The target is the gamma-butyrobetaine hydroxylase-like N-terminal domain-containing protein from Hyphomicrobiales.

Target sequence: MSEIWPTELSVSPDRRTLSVTFTDGARFALPAERMRVLSPSAEVQGHGPGQKITVPGKRDVAIRAVQPTGNYAVRIAFDDGHDTGIFTWTYLRQLGEEGEALFAAYEAELAEKGLSRDPGSPGDFGFPLSPGSCR

Starting minibinder sequence: QRPLILYNVSEEGYYEPKLLDENGNILKRIRLPDPEYAESEEELEEFYKEFEKAKKELKEFKKERQ

Predicted structure:
């Protein structure tokens, strides 16, 4: 429906979950890890098909900040320094509806590449591109 | 558009339930100590008690505006 908007966004007190309630009554609990590894930021999605980064080591990531951006999205910052993801209401809805399937695909990609969700695993130690950049 | 309730962490060390209008202006804000910095189980229990009060207060304030 073209008139679906969030009525409530809730960062859990432990910072591990963003819950979203929409005008049609649907409510989704989005794990911080899911949002982090599926971030819409170019740092994760790249510049075209096949350019996506399979981000390892985020099992324990937490939400650091949520900031409304315009009237269509939120910017979400994570405690690993990633803060460039702008999550539109449409994308949050997609993560709610399709997130389990998308995360399963992500887990399969990790396994195929010999990577892990666990912090300190191979490939987890990325570095910022510049002092002001987040990953 | 209807107001948005946002239960948010603050980079300044607070947990801040807020009611926003559709333009992002804060209509009401309740500031709680960040539970991540609680120094005892008693402080954490007090946080959740105050958090439940804050949720009720924001929802009632939102109803009064509709």
């Amino acid at each position: 429906m073209s008139e679906i908007w969030p009525t409530e966004l809730s960062v859990s007190p432990d910072r591990r979950t963003l819950s979203v309630t929409f005008t049609d009554g649907a409510r989704f609990a989005l794990p911080a890890e899911r949002m982090r590894v599926l971030s819409p930021s170019a740092e994760v999605q790249g510049h075209g098909p096949g350019q996506k980064i399979t981000v390892p080591g985020k099992r324990d990531v937490a939400i650091r900040a949520v900031q409304p951006t315009g009237n269509y999205a939120v910017r979400i910052a994570f405690d690993d320094g990633h803060d460039t993801g702008i999550f539109t209401w449409t994308y949050l809805r997609q993560l709610g509806e399709e997130g389990e399937a998308l995360f399963a695909a992500y887990e399969a990609e990790l396994a195929e590449k010999g990577l892990s969700r666990d912090p300190g695993s191979p490939g987890d130690f990325g570095f910022p591109l510049s002092p002001g950049s987040c990953r | 558009q209807r107001p948005l309730i946002l239960y948010n962490v603050s980079e300044e060390g607070y947990y801040e339930p807020k009611l926003l209008d559709e333009n992002g202006n804060i209509l009401k804000r309740i500031r709680l100590p960040d539970p991540e910095y609680a120094e005892s189980e008693e402080e954490l229990e007090e946080f959740y008690k105050e958090f439940e009060k804050a949720k009720k207060e924001l929802k009632e304030f939102k109803k009064e505006r509709q």

Every structure and outcome here is a computed prediction, and nothing was measured experimentally.

Problem. The starting binder is the first template. In its first strand, Asn8 lies against target Val66 and hydrogen-bonds to its backbone, while Ser10 grazes target Arg15. Binder loop residue Glu36 forms a salt bridge with that arginine. What does N8A+S10N+E36R do?

Solution. The modelled interface deteriorates, so the template stays. Ala8 touches target Val11 and Val66 but loses the hydrogen bond, Asn10 brushes target Ala65, and Arg36 brings a like charge against target Arg15. This trial cannot assign the loss to any one substitution.

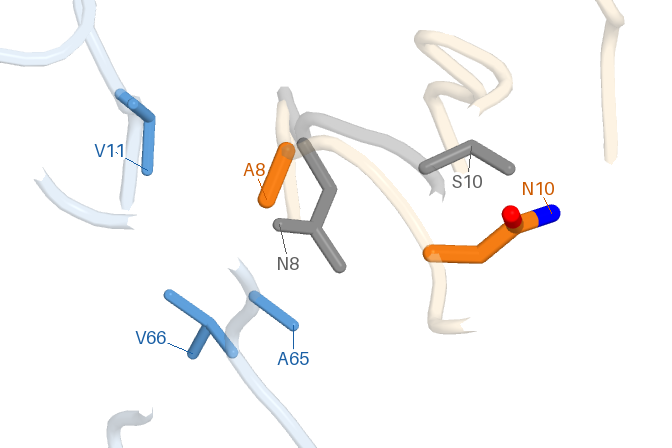
N8A and S10N near target Val11, Ala65 and Val66, with old side chains gray, new ones orange and target residues blue. The close-ups each come from a single predicted structure, whose polar contacts are dashed; only those that persist from model to model count as bonds in the text.

Problem. Binder Asn8 offers a polar side chain to the backbone of target Val66. What follows from N8L?

Solution. The modelled interface deteriorates. The pose shifts, and Leu8 takes up the backbone hydrogen bonds to target Leu9 and Val11 that binder Tyr7 makes in the template. The strand appears to slip by one residue, perhaps because leucine fits poorly in the original site.

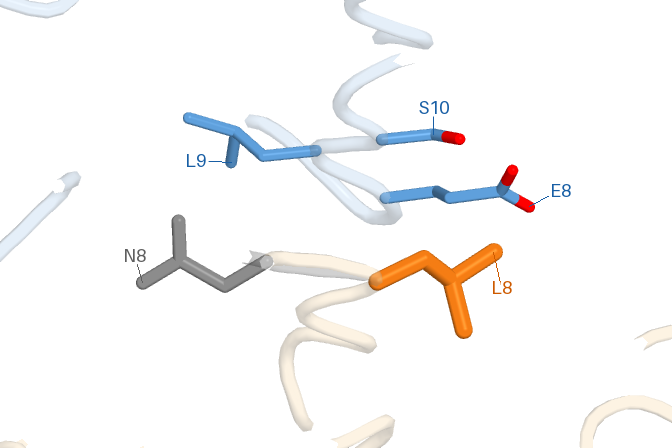
N8L near target Glu8, Leu9 and Ser10, with the old binder laid onto the new pose.

Problem. In the binder's loops, Gln1 has no lasting contact, Glu22 grazes target Asn71, and Pro35 rests on target Pro13. How does Q1Y+E22H+P35W fare?

Solution. The modelled interface deteriorates sharply. The binder can no longer be placed reliably, so there are no new contacts to interpret. Replacing a compact, rigid proline with bulky tryptophan is one possible cause.

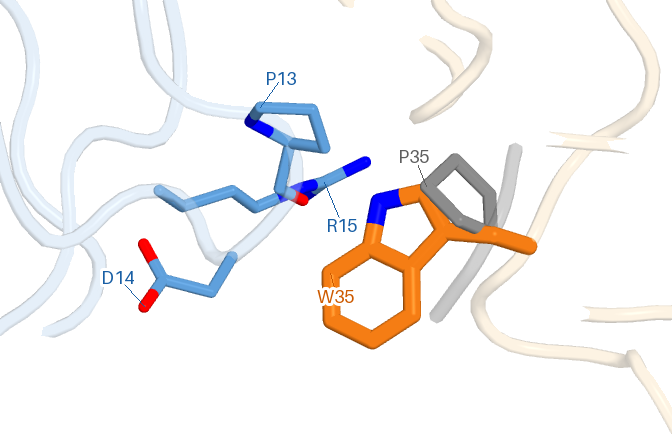
P35W laid onto the earlier pose, near target Pro13, Asp14 and Arg15.

Problem. Binder loop residue Glu11 only just reaches target Arg64. What is the effect of E11Y?

Solution. With tyrosine, the modelled interface deteriorates. Tyr11 does lie against target Arg64, but that contact probably fails to repay the loss of a negative charge near an arginine.

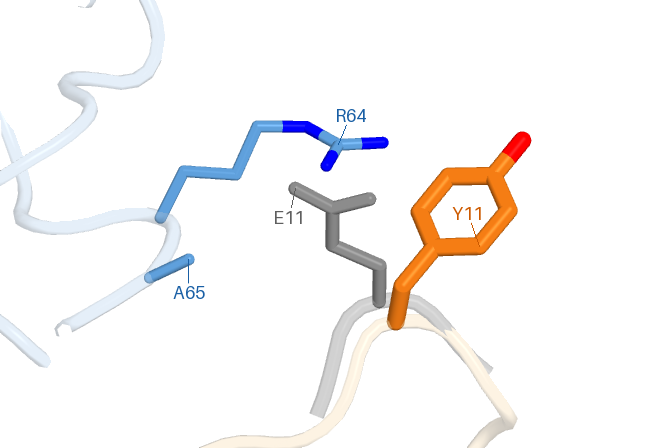
E11Y beside target Arg64 and Ala65.

Problem. Along the binder's first strand, Ile5 pairs with the backbone of target Thr7 and Leu9 and touches Glu8. Binder Leu6 meets target Leu9 and Pro68, and binder Val9 meets target Arg15. What comes of I5F+L6I+V9P?

Solution. The modelled interface improves, and this design becomes the template. Phe5 and Ile6 keep their predecessors' contacts, while Pro9 adds target Val11. Binder Leu4 and Leu20 gain target Trp89 and Pro68, respectively. Isoleucine favors strand geometry and proline restricts the backbone, which may steady this segment, though no substitution is tested alone.

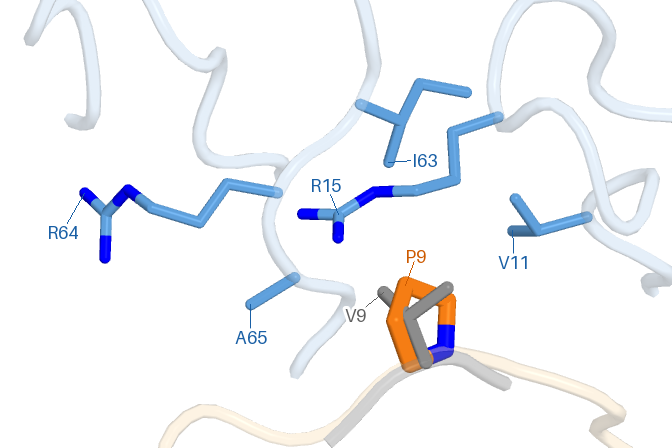
V9P among target Val11, Arg15, Ile63, Arg64 and Ala65.

Problem. Binder Asn8 now touches target Val11 and Val66, still hydrogen-bonding to the latter's backbone. What does N8A do by itself?

Solution. The modelled interface improves, and Ala8 joins the template. It still touches both valines, while binder Pro9 gains a backbone hydrogen bond with target Val66 and binder Glu11 forms a salt bridge with target Arg75. A small methyl group probably lets the strand settle closer.

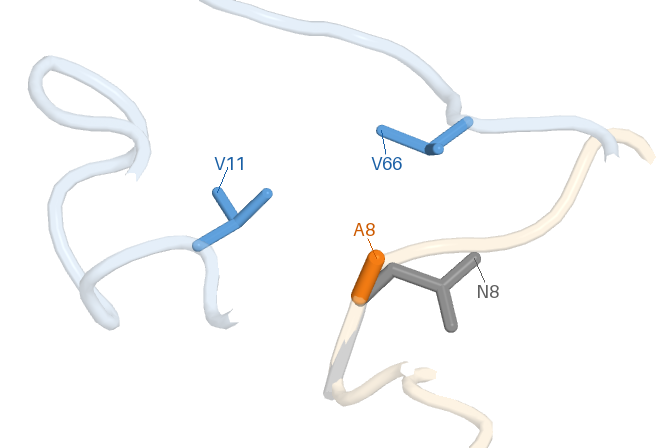
N8A beside target Val11 and Val66.

Problem. Binder Leu20, in the third strand, contacts target Pro68. Binder loop residues Pro35 and Glu36 meet target Pro13 and Arg15, the latter through a salt bridge. What happens with L20V+P35G+E36D?

Solution. The modelled interface deteriorates severely, leaving no trustworthy placement of the binder. All three side chains shrink and glycine adds flexibility, so several supports may fail together.

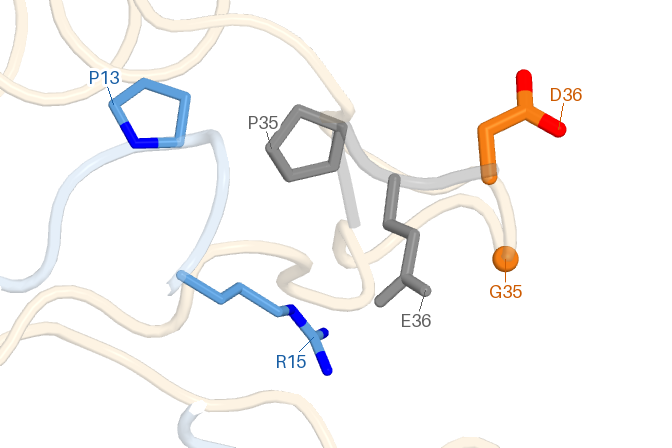
E36D and P35G laid onto the earlier pose, near target Pro13 and Arg15.

Problem. Binder loop residue Pro3 grazes target Pro6 and Thr7, binder Ser10 grazes target Arg64 and Ala65, and binder Glu36 pairs with target Arg15. What does P3F+S10N+E36R yield?

Solution. The modelled interface improves, and all three substitutions enter the template. Phe3 and Asn10 remain marginal contacts, and Arg36 lies against target Arg15 despite their like charges, so the contacts do not explain the gain. The first trial's substitutions are now all present, which suggests that their effect depends on the surrounding sequence.

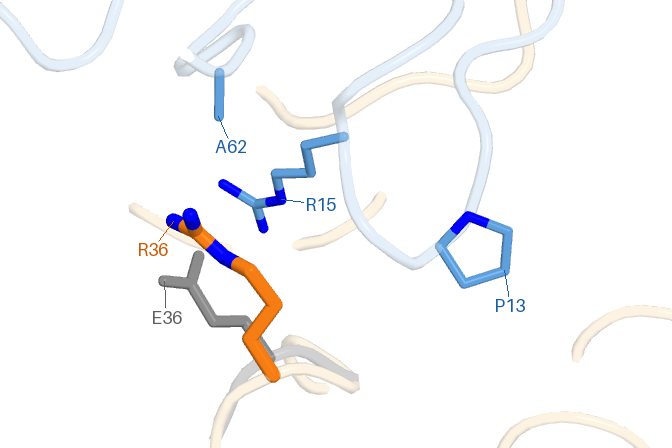
E36R near target Pro13, Arg15 and Ala62.

Problem. Binder Ile6 touches target Leu9 and shares target Pro68 with binder Leu20. Binder Tyr7 lies across target Glu8 and Ser10, its backbone bonded to Leu9 and Val11. How does I6M+Y7M+L20F compare?

Solution. The modelled interface deteriorates greatly. Met6 and Phe20 keep the same partners, and Met7 keeps its backbone bonds but loses target Glu8. These modest changes explain little, although two flexible methionines may brace the strand less well.

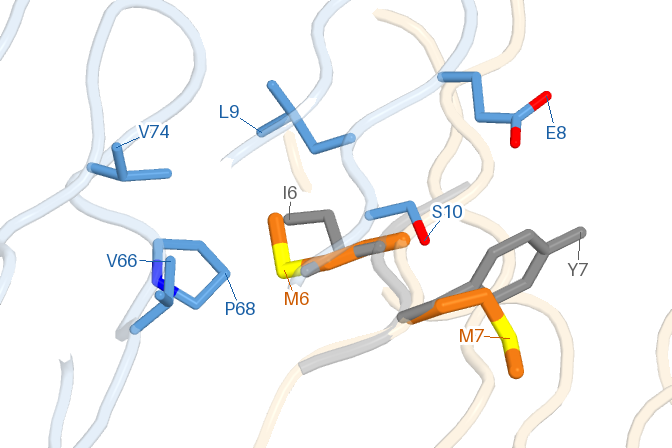
Y7M and I6M near target Glu8, Leu9, Ser10 and Pro68.

Problem. On the binder's first strand, Leu4 contacts target Pro6, Thr7, Glu8 and Trp89, and Ile6 contacts target Leu9 and Pro68. Binder Glu11 forms salt bridges with target Arg64 and Arg75. What results from L4K+I6V+E11T?

Solution. Here the modelled interface deteriorates. Lys4 retains only target Pro6 and Trp89, Val6 scarcely reaches target Leu9, and Thr11 makes neither salt bridge. Thinner nonpolar packing and lost charge pairing could both contribute.

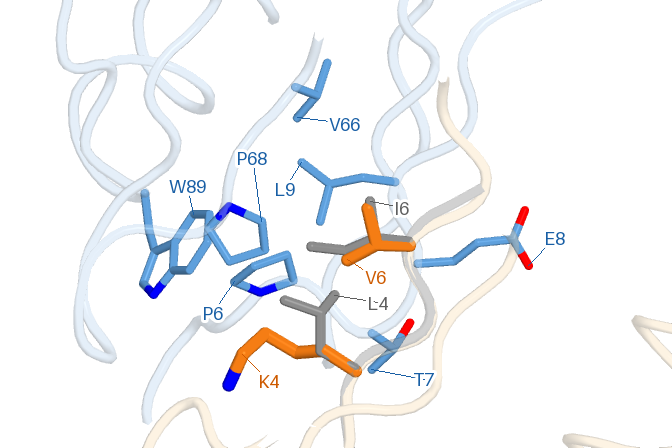
L4K and I6V near target Pro6, Leu9, Pro68 and Trp89.

Problem. Binder loop residue Asn23 lightly brushes target Asn71. What does N23H do?

Solution. The modelled interface is essentially unchanged, and the template keeps Asn23. His23 makes the same faint contact, suggesting a peripheral position. A salt bridge appears between binder Arg2 and target Glu3 without evident benefit.

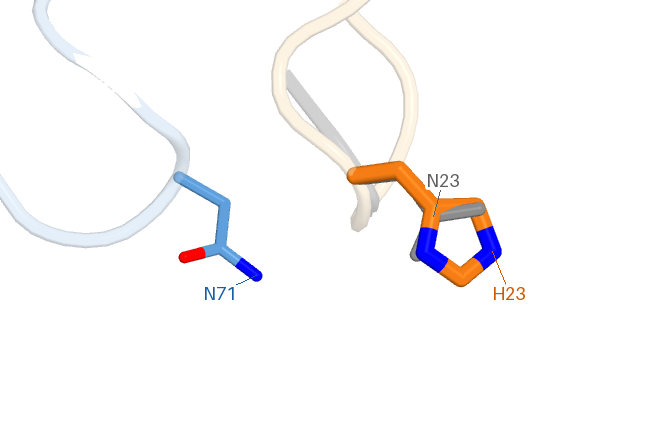
N23H beside target Asn71.

Problem. Binder Phe3 grazes target Pro6 and Thr7, binder Ile6 sits against target Leu9 and Pro68, and binder loop residue Asp34 forms a salt bridge with target Arg15. What follows from F3Y+I6M+D34E?

Solution. The modelled interface deteriorates markedly. Tyr3 and Met6 keep the old contacts, but Glu34 leaves target Arg15, binder Glu11 loses its bridge to target Arg64, and binder Pro35 loses target Pro13. Met6 has now featured in two large losses, which makes it a suspect without isolating it.

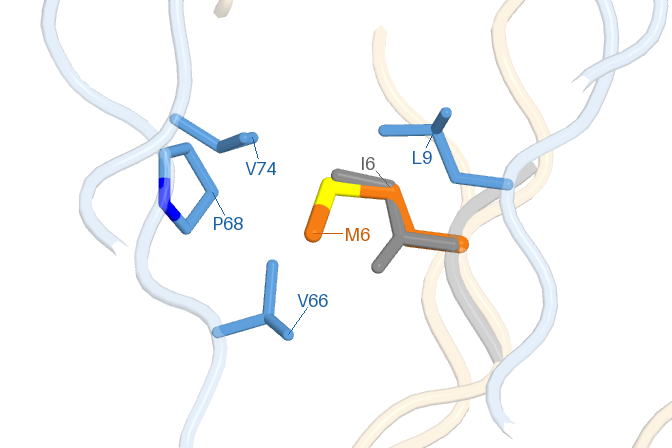
I6M among target Leu9, Val66, Pro68 and Val74.

Problem. Binder loop residue Gly24 skims target Gly70 and Asn71, binder Asp34 pairs with target Arg15, and Tyr48 in the binder's helix rests on target Pro13. How does G24N+D34E+Y48V fare?

Solution. On balance, the modelled interface deteriorates. Asn24 hydrogen-bonds to the backbone of target Gly70, but Glu34 and Val48 make no lasting contact, and binder Glu11 loses its bridge to target Arg64. The losses apparently outweigh the gains.

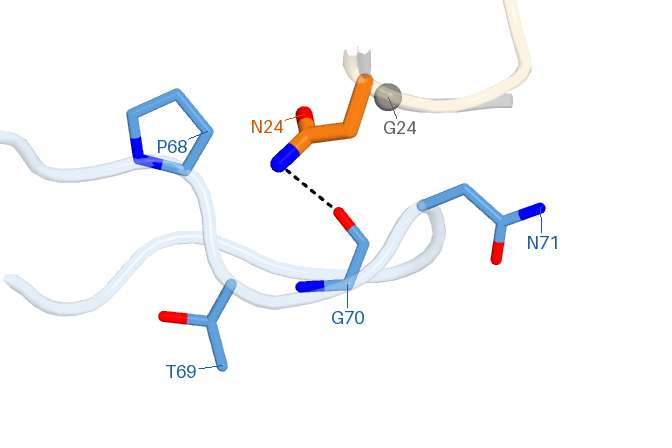
G24N near target Pro68, Thr69, Gly70 and Asn71.

Problem. Binder Ala8 touches target Val11 and Val66, binder Arg36 lies against target Arg15, and Lys53 in the binder's helix has no regular partner. What comes of A8V+R36I+K53E?

Solution. The modelled interface deteriorates steeply. Val8 adds target Leu9 and Ser10, but the pose shifts and binder Tyr7 loses its backbone bond to target Val11. Ile36 and Glu53 have no stable contacts. The shift recalls N8L and suggests crowding at position 8, though the other substitutions may contribute.

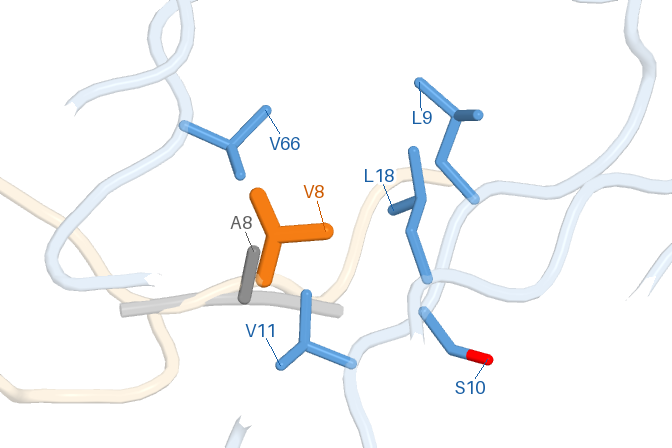
A8V among target Leu9, Ser10, Val11, Leu18 and Val66.

Problem. Binder Pro9 contacts target Val11, Arg15, Arg64 and Ala65, and bonds to the backbone of Val66. What is the effect of P9K?

Solution. The modelled interface deteriorates. Lys9 keeps the backbone bond but loses the packing. A flexible, positive side chain probably suits this arginine-flanked site less than a compact ring does.

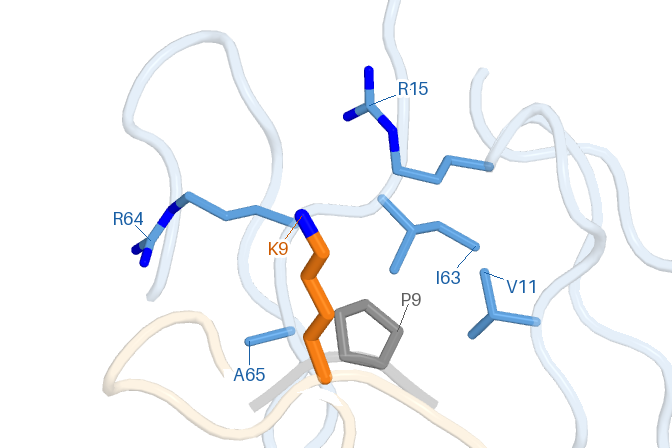
P9K among target Val11, Arg15, Ile63, Arg64 and Ala65.

Problem. Binder Glu11 bridges target Arg64 and Arg75 and touches Ala65. What happens with E11D?

Solution. The modelled interface holds about level, and Glu11 stays. Asp11 loses target Ala65 but keeps both salt bridges, so charge seems to matter more than length here.

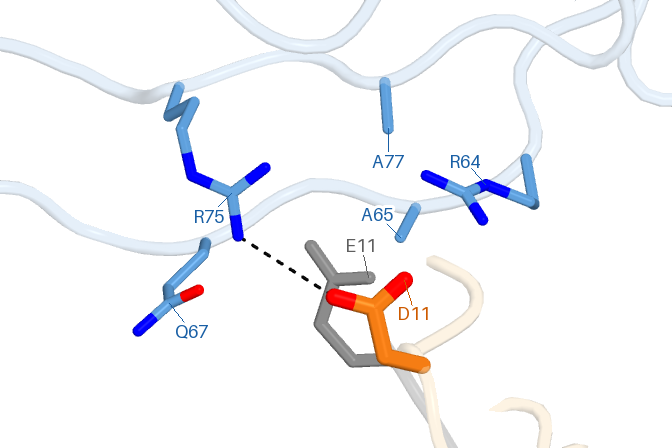
E11D near target Arg64, Ala65 and Arg75.

Problem. Binder Asp34 forms a salt bridge with target Arg15. What does D34S yield?

Solution. Overall the modelled interface is much the same, and the template keeps Asp34. Ser34 has no lasting contact, while binder Gly13 gains a backbone hydrogen bond to target Arg15. The bridge appears dispensable, so its loss alone is unlikely to explain the trials containing D34E.

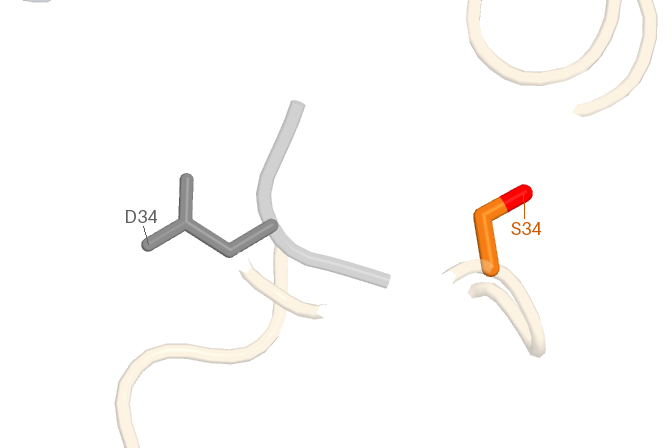
D34S, with the old binder laid onto the new pose and no target residue close enough to draw.

Problem. Binder Phe3 skims target Pro6 and Thr7, binder Ile6 meets target Leu9 and Pro68, and binder Pro9 sits among target Val11, Arg15, Arg64 and Ala65. How does F3Y+I6E+P9M compare?

Solution. By a wide margin, the modelled interface deteriorates. Tyr3 stays peripheral, Glu6 loses target Leu9, and Met9 exchanges target Ala65 for Ile63. A charge in a nonpolar patch is probably costly, and losing proline's rigidity may add to the cost.

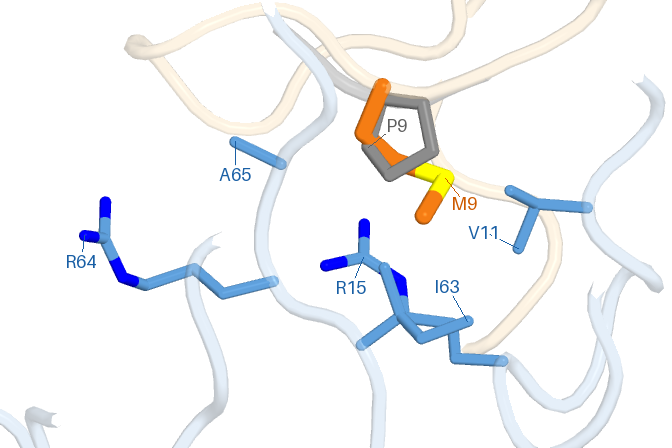
P9M among target Val11, Arg15, Ile63, Arg64 and Ala65.

The best design is the template from the eighth trial, carrying P3F+I5F+L6I+N8A+V9P+S10N+E36R. Its modelled interface is confidently predicted and improves greatly on the start.

Final sequence: QRFLFIYAPNEEGYYEPKLLDENGNILKRIRLPDPRYAESEEELEEFYKEFEKAKKELKEFKKERQ

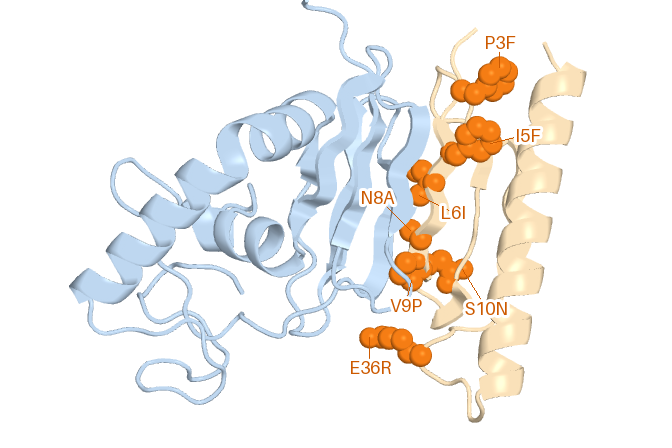
The final complex, with the target pale blue, the binder pale orange and side chains that differ from the start as orange spheres.

Against this target, the predictions favor a binder strand whose positions 5 and 7 pair with the backbone of target Thr7, Leu9 and Val11, and whose position 9 bonds to target Val66. Single substitutions support a small alanine at binder position 8, proline over lysine at 9, and an acidic residue of either length at 11, facing target Arg64 and Arg75.

Combined substitutions give weaker support for nonpolar Leu4 and Ile6 and aromatic Phe5 and Tyr7 in the binder. The same holds for binder Leu20 against target Pro68, and binder Pro35 and Tyr48 around target Pro13. Binder position 23 tolerates histidine, and neither salt bridge to target Arg15 appears essential.

The predictions disfavor larger side chains at binder position 8 and removal of the charge at 11. More tentatively, they disfavor methionine, valine or glutamate at 6, and tryptophan or glycine at 35.